# Designing a nanobody against the Enterococcus prophage maintenance system killer protein

Target, the prophage maintenance system killer protein: MTIYLTAKDIIRTNAKVISRFSEGETIGVKEAHSLDMTIKQPSQAVFEKELYPTIYDKASILVINLVTKRPFHNGNKRTAFVAKITFLELNGYTTSFSQQEAIHFILDITVIDTPTT

Starting nanobody, numbered sequentially along its chain: QVQLQESGGGLVQAGGSLRLSCAASGRTSSIFLYGWYRQAPGKERELVATILDDGRTGYADSVRGRFTIARDNAKNTVYLQMNSLNPEDTAVYYCNARTREGFFFFSEQYWGQGTQVTVSS

All structures and outcomes described here are computed predictions, and none was measured experimentally.

## The binding loops around target Ile3 and Leu90

Trial 1 changed binder Leu52 to Gln and Phe106 to Arg, and ranked worse than the starting design. Residue 52, in CDR2, kept its contact with target Leu90 but lost target Ile3. Residue 106, in CDR3, exchanged target Phe81 and Ile85 for Phe97. Binder Arg56 also lost its hydrogen bond to the target backbone, so the cost may have extended beyond the edited sites.

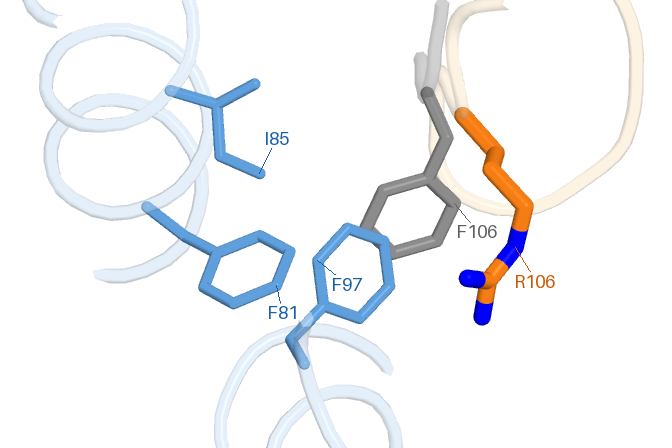
Phe106 to Arg beside target Phe81, Ile85 and Phe97, with the old side chain gray, the new one orange and target residues blue. Dashes in these pictures mark polar contacts in a single prediction; the discussion ignores those that don't recur across predictions.

Trial 2, Gly58 to Arg with Arg98 to Leu, was predicted to impair binding severely, and no reliable complex emerged. Binder Gly58 had only grazed target Ile3, whereas Arg98 had lain against target Glu89 and hydrogen-bonded to the backbone of target Tyr93. A leucine side chain cannot form hydrogen bonds.

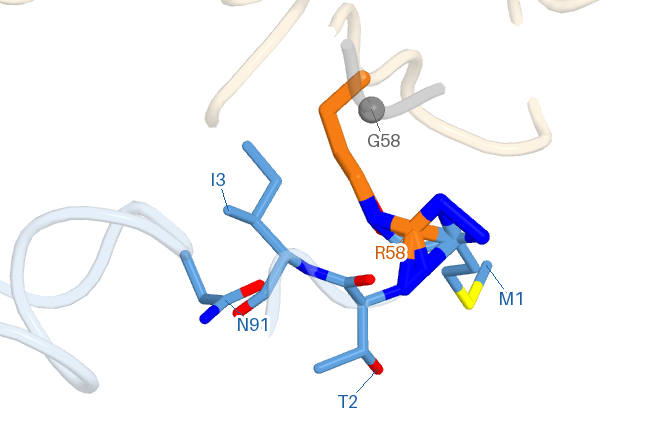
Gly58 to Arg near target Met1, Thr2, Ile3 and Asn91.

In trial 3, Leu33 to Val and Tyr59 to Ser ranked better and gave the best design so far. The shorter Val33, in CDR1, drew back from target Leu90, while Ser59 preserved a main-chain hydrogen bond with target Met1. Binder Leu47 and Thr50 gained contacts with target Asn91 and Ile3, respectively, although binder Leu52 left target Leu90. Smaller side chains may have let the neighboring surface settle closer.

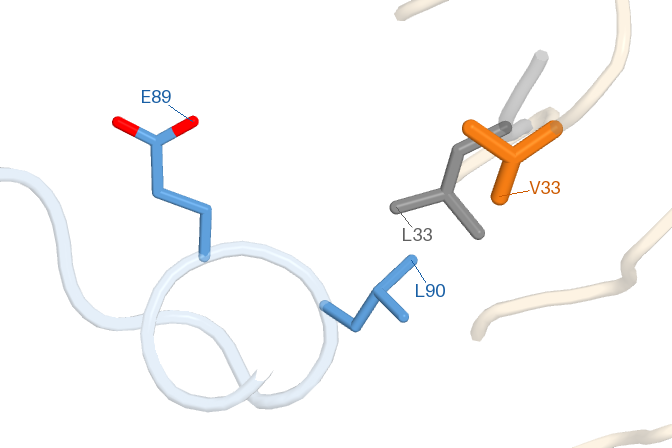
Leu33 to Val beside target Glu89 and Leu90.

## CDR3 on the target helices and CDR2 at the N-terminus

Trial 4 combined Arg98 to Glu with Phe104 to Met and ranked far worse than the best design so far. Its placement was uncertain. Binder Arg98 had formed a salt bridge with target Glu89, and Phe104 had rested on target Thr86. Reversing the charge at 98 plausibly turned attraction into repulsion.

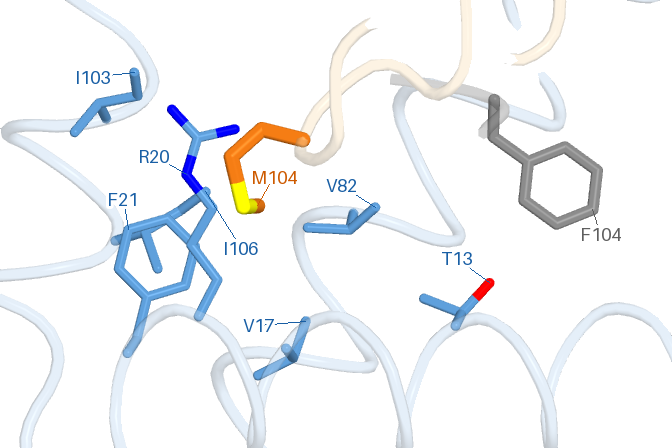
Phe104 to Met, overlaid on the earlier pose, with target Val17, Arg20, Phe21 and Val82.

Leu52 to Gln, Asp54 to Gly and Glu101 to Ser, in trial 5, were predicted to impair binding greatly. Binder Gln52 still met target Ile3 and added a hydrogen bond to the backbone of target Tyr4. Residues 54 and 101 had no stable contacts before or after. The nanobody shifted, separating its Leu47 from target Asn91, but the contacts did not explain so large a drop.

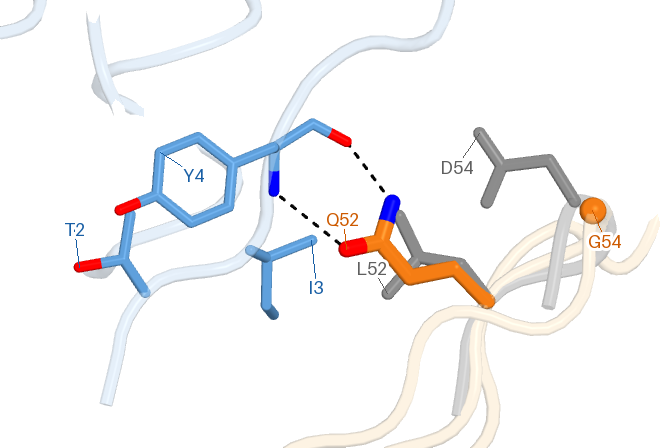
Leu52 to Gln and Asp54 to Gly near target Thr2, Ile3 and Tyr4, with the old binder overlaid on the new pose.

Trial 6 changed Gly58 to Asp and Phe105 to Leu, and ranked far worse, with no dependable binding arrangement. Binder Phe105 had occupied a hydrophobic patch formed by target Val82, Ile85, Ala102 and Ile106. Leucine may have filled it less well, or the new charge at 58 may have fitted poorly near target Met1 and Ile3.

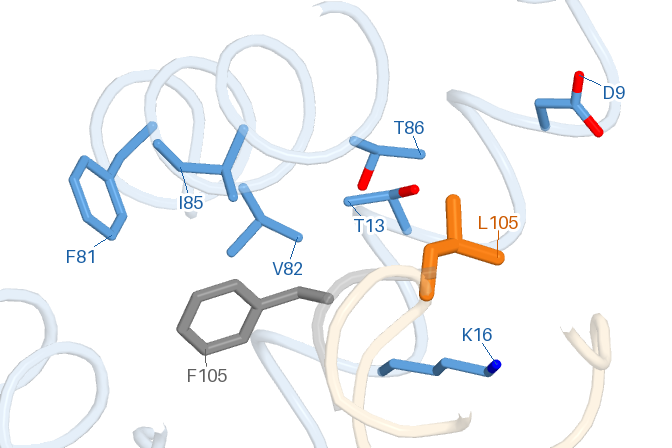
Binder Phe105 to Leu with target Phe81, Val82, Ile85 and Thr86.

With Thr50 to Leu, Arg98 to Tyr and Arg100 to Tyr, trial 7 ranked far worse. Binder Leu50 reached target Leu90, and Tyr100 replaced an unfavorable positive charge near target Arg12 with packing. However, Tyr98 could not keep the salt bridge to target Glu89, and binder Ser59 lost its bond to target Met1. The losses apparently outweighed the gains.

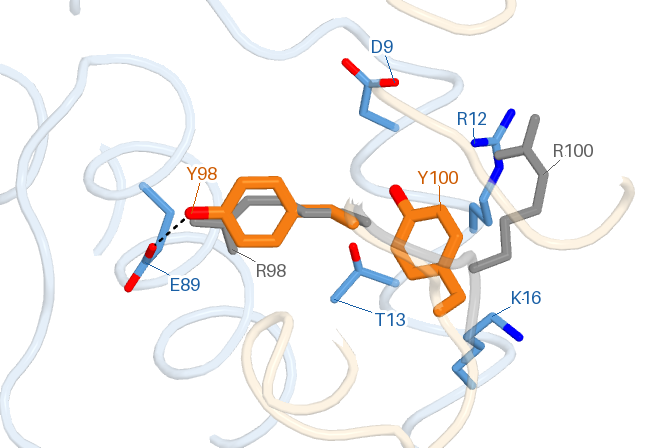
Arg98 to Tyr and Arg100 to Tyr near target Arg12, Lys16 and Glu89, with the old binder overlaid on the new pose.

Trial 8 introduced Leu52 to Phe and Phe103 to Tyr, which were predicted to impair binding sharply. Binder Phe52 touched target Leu90 as well as Ile3, and residue 103 stayed against target Lys16. Both side chains grew, but their contacts offered no clear explanation.

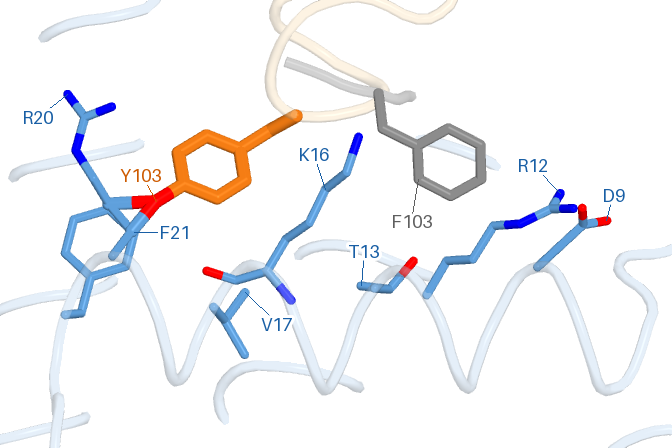
Phe103 to Tyr with target Lys16, Val17, Arg20 and Phe21.

Arg98 to Ile and Phe103 to Pro ranked far worse in trial 9, and the nanobody could not be placed reliably. The edits removed the charge that had paired with target Glu89 and the ring that had leaned on target Lys16. Proline may also have distorted CDR3 at this position.

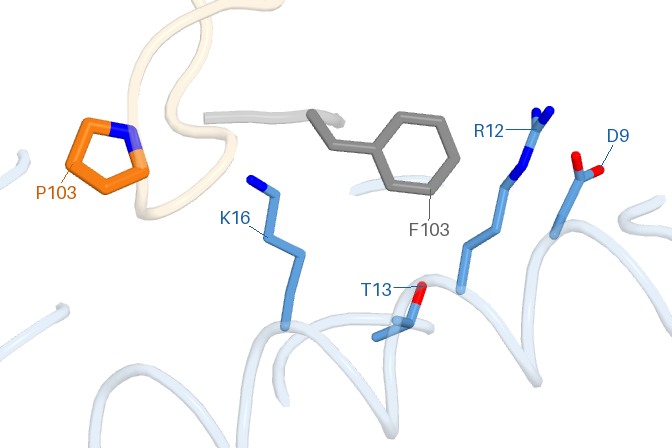
Phe103 to Pro, overlaid on the earlier pose, with target Asp9, Arg12, Thr13 and Lys16.

## Contacts at target Asp9 and Leu90

Trial 10 changed Leu52 to Pro and Arg56 to Glu. It ranked far worse and yielded no trustworthy structure. Binder Leu52 had covered target Ile3, while Arg56 had bonded to the backbone of target Tyr4 and formed a salt bridge with target Asp9. Glutamate would be expected to repel that aspartate.

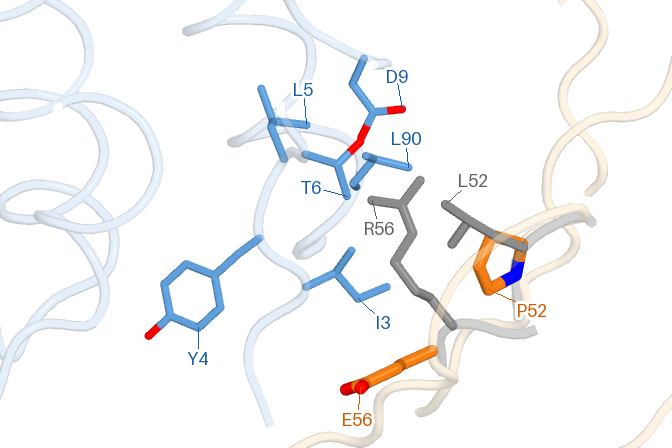
Arg56 to Glu and Leu52 to Pro, overlaid on the earlier pose, with target Ile3, Tyr4 and Asp9.

In trial 11, Arg56 to Lys and Phe105 to Lys were predicted to impair binding severely, and the binding mode was unresolved. Lysine kept the charge at 56 but lacked arginine's broad hydrogen-bonding group. At 105, it put a charge where a ring had met hydrophobic target residues. Either edit could have been responsible.

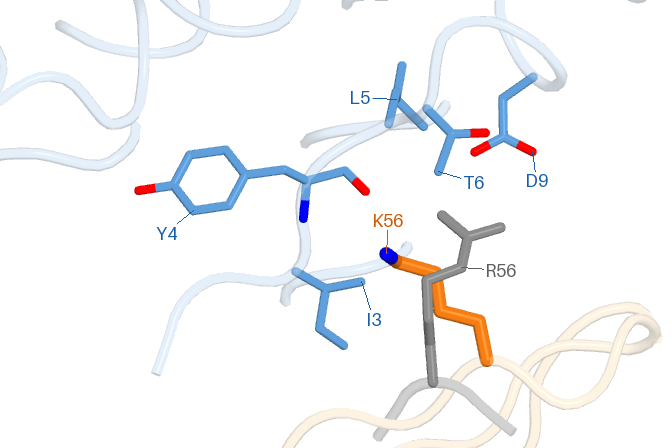
Arg56 to Lys beside target Tyr4, Thr6 and Asp9.

Trial 12, Val33 to Leu with Gln109 to Glu, ranked worse. The restored leucine pressed against target Leu90, and the previously unengaged residue 109 hydrogen-bonded to target Thr94. Yet the nanobody shifted, and its Leu47 and Thr50 lost the contacts gained in trial 3. Local gains seemed to come at the expense of overall fit.

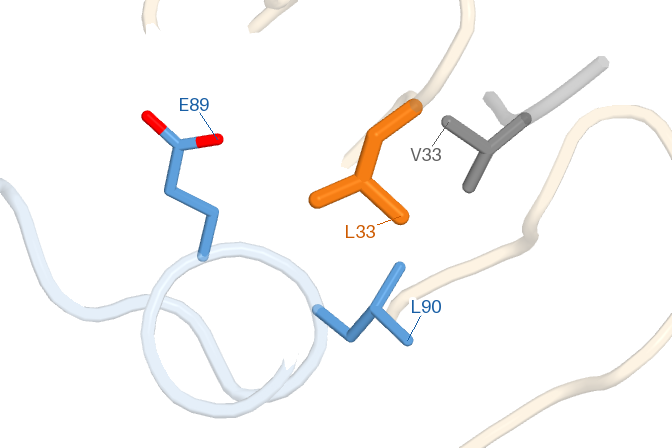
Val33 to Leu beside target Glu89 and Leu90.

## The CDR3 tip and the target surface around Glu89

Val33 to Pro, Leu52 to Gly and Phe106 to Trp, in trial 13, ranked far worse and gave no convincing complex. Glycine removed the side chain that had met target Ile3, and tryptophan added bulk where binder Phe106 had touched target Gln99 and Ile103. Proline and glycine may also have reshaped their loops.

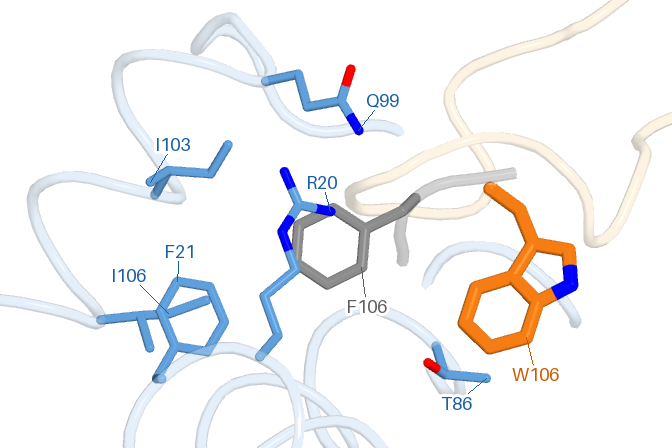
Phe106 to Trp, overlaid on the earlier pose, with target Gln99, Ile103 and Ile106.

Trial 14 introduced Leu52 to Ile, Phe104 to Pro and Phe106 to Gln, which were predicted to improve binding and were carried forward. Binder Ile52 spanned target Ile3 and Leu90, residue 104 moved from target Thr86 to Phe21 and Val82, and Gln106 only brushed target Gln99. Binder Phe32 now met target Glu89, and framework Tyr37 bonded to the backbone of target Gly92, although binder Arg98 lost its salt bridge. Proline may have stabilized a useful turn, but its contribution was not isolated.

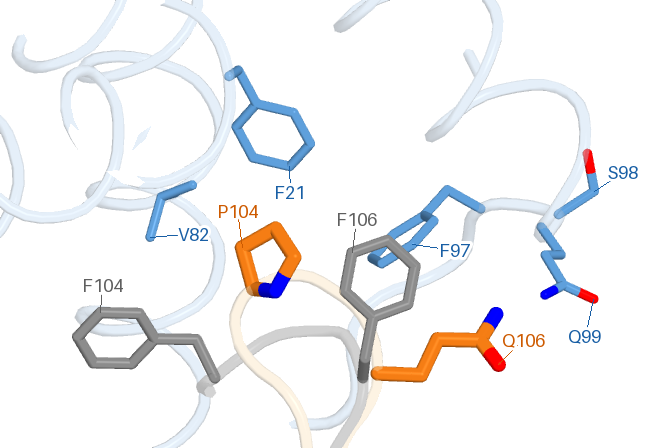
Phe104 to Pro and Phe106 to Gln near target Phe21, Val82 and Gln99, with the old binder overlaid on the new pose.

In trial 15, Arg56 to Lys and Ser107 to Gly ranked far worse than the best design so far, with no credible placement. Binder Arg56 had engaged target Ile3, Tyr4 and Asp9, and Ser107 had hydrogen-bonded to target Glu89. This second setback with Lys56 suggested that charge alone was insufficient, though another edit again accompanied it.

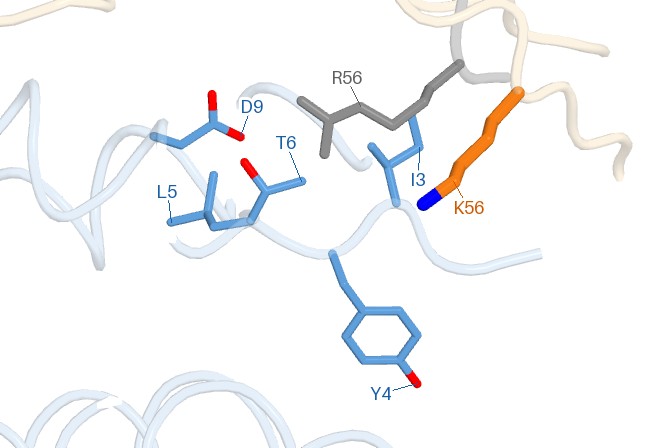
Arg56 to Lys with target Ile3, Tyr4 and Asp9.

Trial 16 changed Ser59 to Asn and Arg98 to Gly, and was predicted to impair binding greatly. Both positions disengaged. Residue 59 lost its main-chain bond to target Met1, while residue 98 lost its packing against target Glu89 and its bonds to the backbone of target Gly92 and Tyr93. Two separate parts of the interface were probably loosened at once.

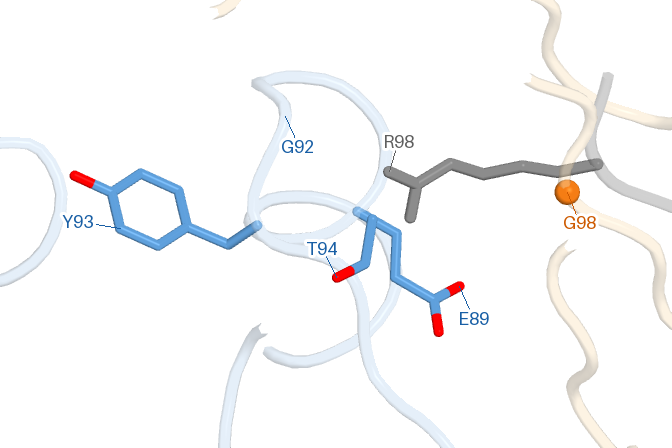
Arg98 to Gly beside target Glu89, Gly92, Tyr93 and Thr94.

Glu101 to Arg and Phe103 to Met ranked better in trial 17, and both were kept. Residue 103 stayed on target Phe21 and exchanged target Arg20 for Ile106, while binder Pro104 gained target Phe105. Flexible, nonpolar methionine may have suited this hydrophobic surface. Residue 101 made no lasting contact in either form, so any effect of its charge was presumably indirect.

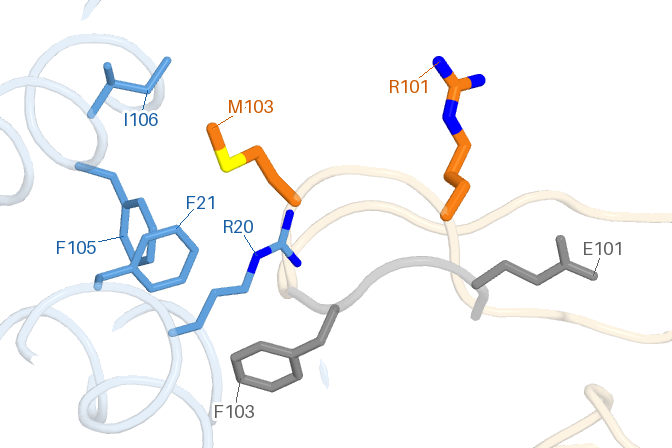
Phe103 to Met and Glu101 to Arg with target Arg20, Phe21, Phe105 and Ile106, with the old binder overlaid on the new pose.

Trial 18, Pro104 to Phe with Phe105 to Met, ranked worse. Binder Phe104 spread onto target Arg78, Phe81 and Ile106. However, Met105 made only glancing contacts, whereas the old ring had nestled among target Phe81, Ile85, Phe97, Ala102 and Phe105. An aromatic neighbor apparently could not compensate.

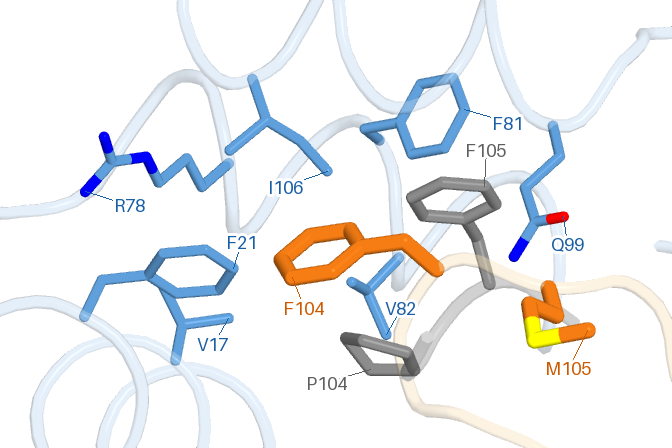
Binder Pro104 to Phe and Phe105 to Met with target Phe21, Arg78, Phe81 and Val82.

In trial 19, Arg98 to Gln and Phe105 to Ile were predicted to impair binding severely. Binder Gln98 bonded to the backbone of target Glu89 instead of Gly92 and Tyr93, and framework Tyr37 and Leu47 lost their packing against target Gly92. Binder Ile105 reached only target Val82 and Ile85. Both replacements may have been too short for their sites.

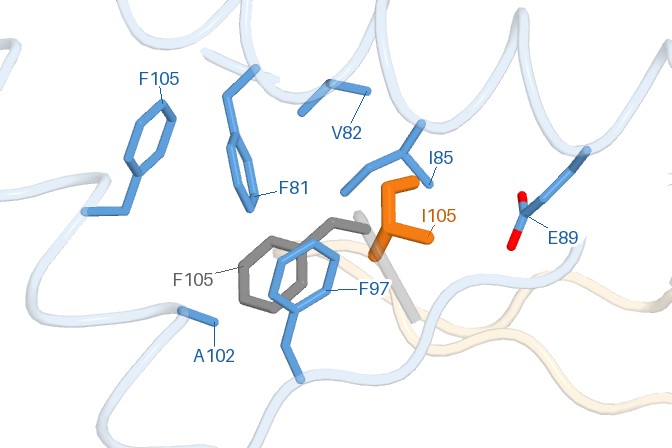
Binder Phe105 to Ile with target Phe81, Val82, Ile85, Phe97 and Phe105.

## The whole interface

The best design overall came from trial 17. It ranked far better than the start, and its interface was predicted with confidence. It carried Leu33 to Val, Leu52 to Ile, Tyr59 to Ser, Glu101 to Arg, Phe103 to Met, Phe104 to Pro and Phe106 to Gln.

Final nanobody: QVQLQESGGGLVQAGGSLRLSCAASGRTSSIFVYGWYRQAPGKERELVATIIDDGRTGSADSVRGRFTIARDNAKNTVYLQMNSLNPEDTAVYYCNARTRRGMPFQSEQYWGQGTQVTVSS

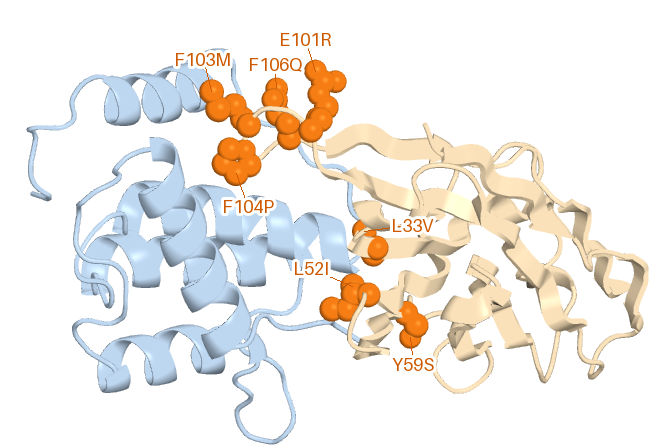
The final complex, with the target pale blue, the binder pale orange and side chains that differ from the start as orange spheres.

Because edits always came in groups, preferences at single positions remained inferences. The predictions favored three binder anchors: arginine at 56 for target Asp9 and the Tyr4 backbone, arginine at 98 for target Glu89 and the Gly92 and Tyr93 backbone, and phenylalanine at 105 for the target's hydrophobic pocket around Phe81, Ile85 and Phe97.

Around these anchors, they favored compact nonpolar residues at 33 and 52 against target Leu90, methionine and proline at 103 and 104 against target Phe21, and a main-chain bond from 59 to target Met1. Binder Arg100 and Ser107 supplied further polar partners for target Glu89. The predictions disfavored designs that replaced an anchor, even conservatively, placed acids opposite target Asp9 or Glu89, or put a charged residue in place of binder Gly58.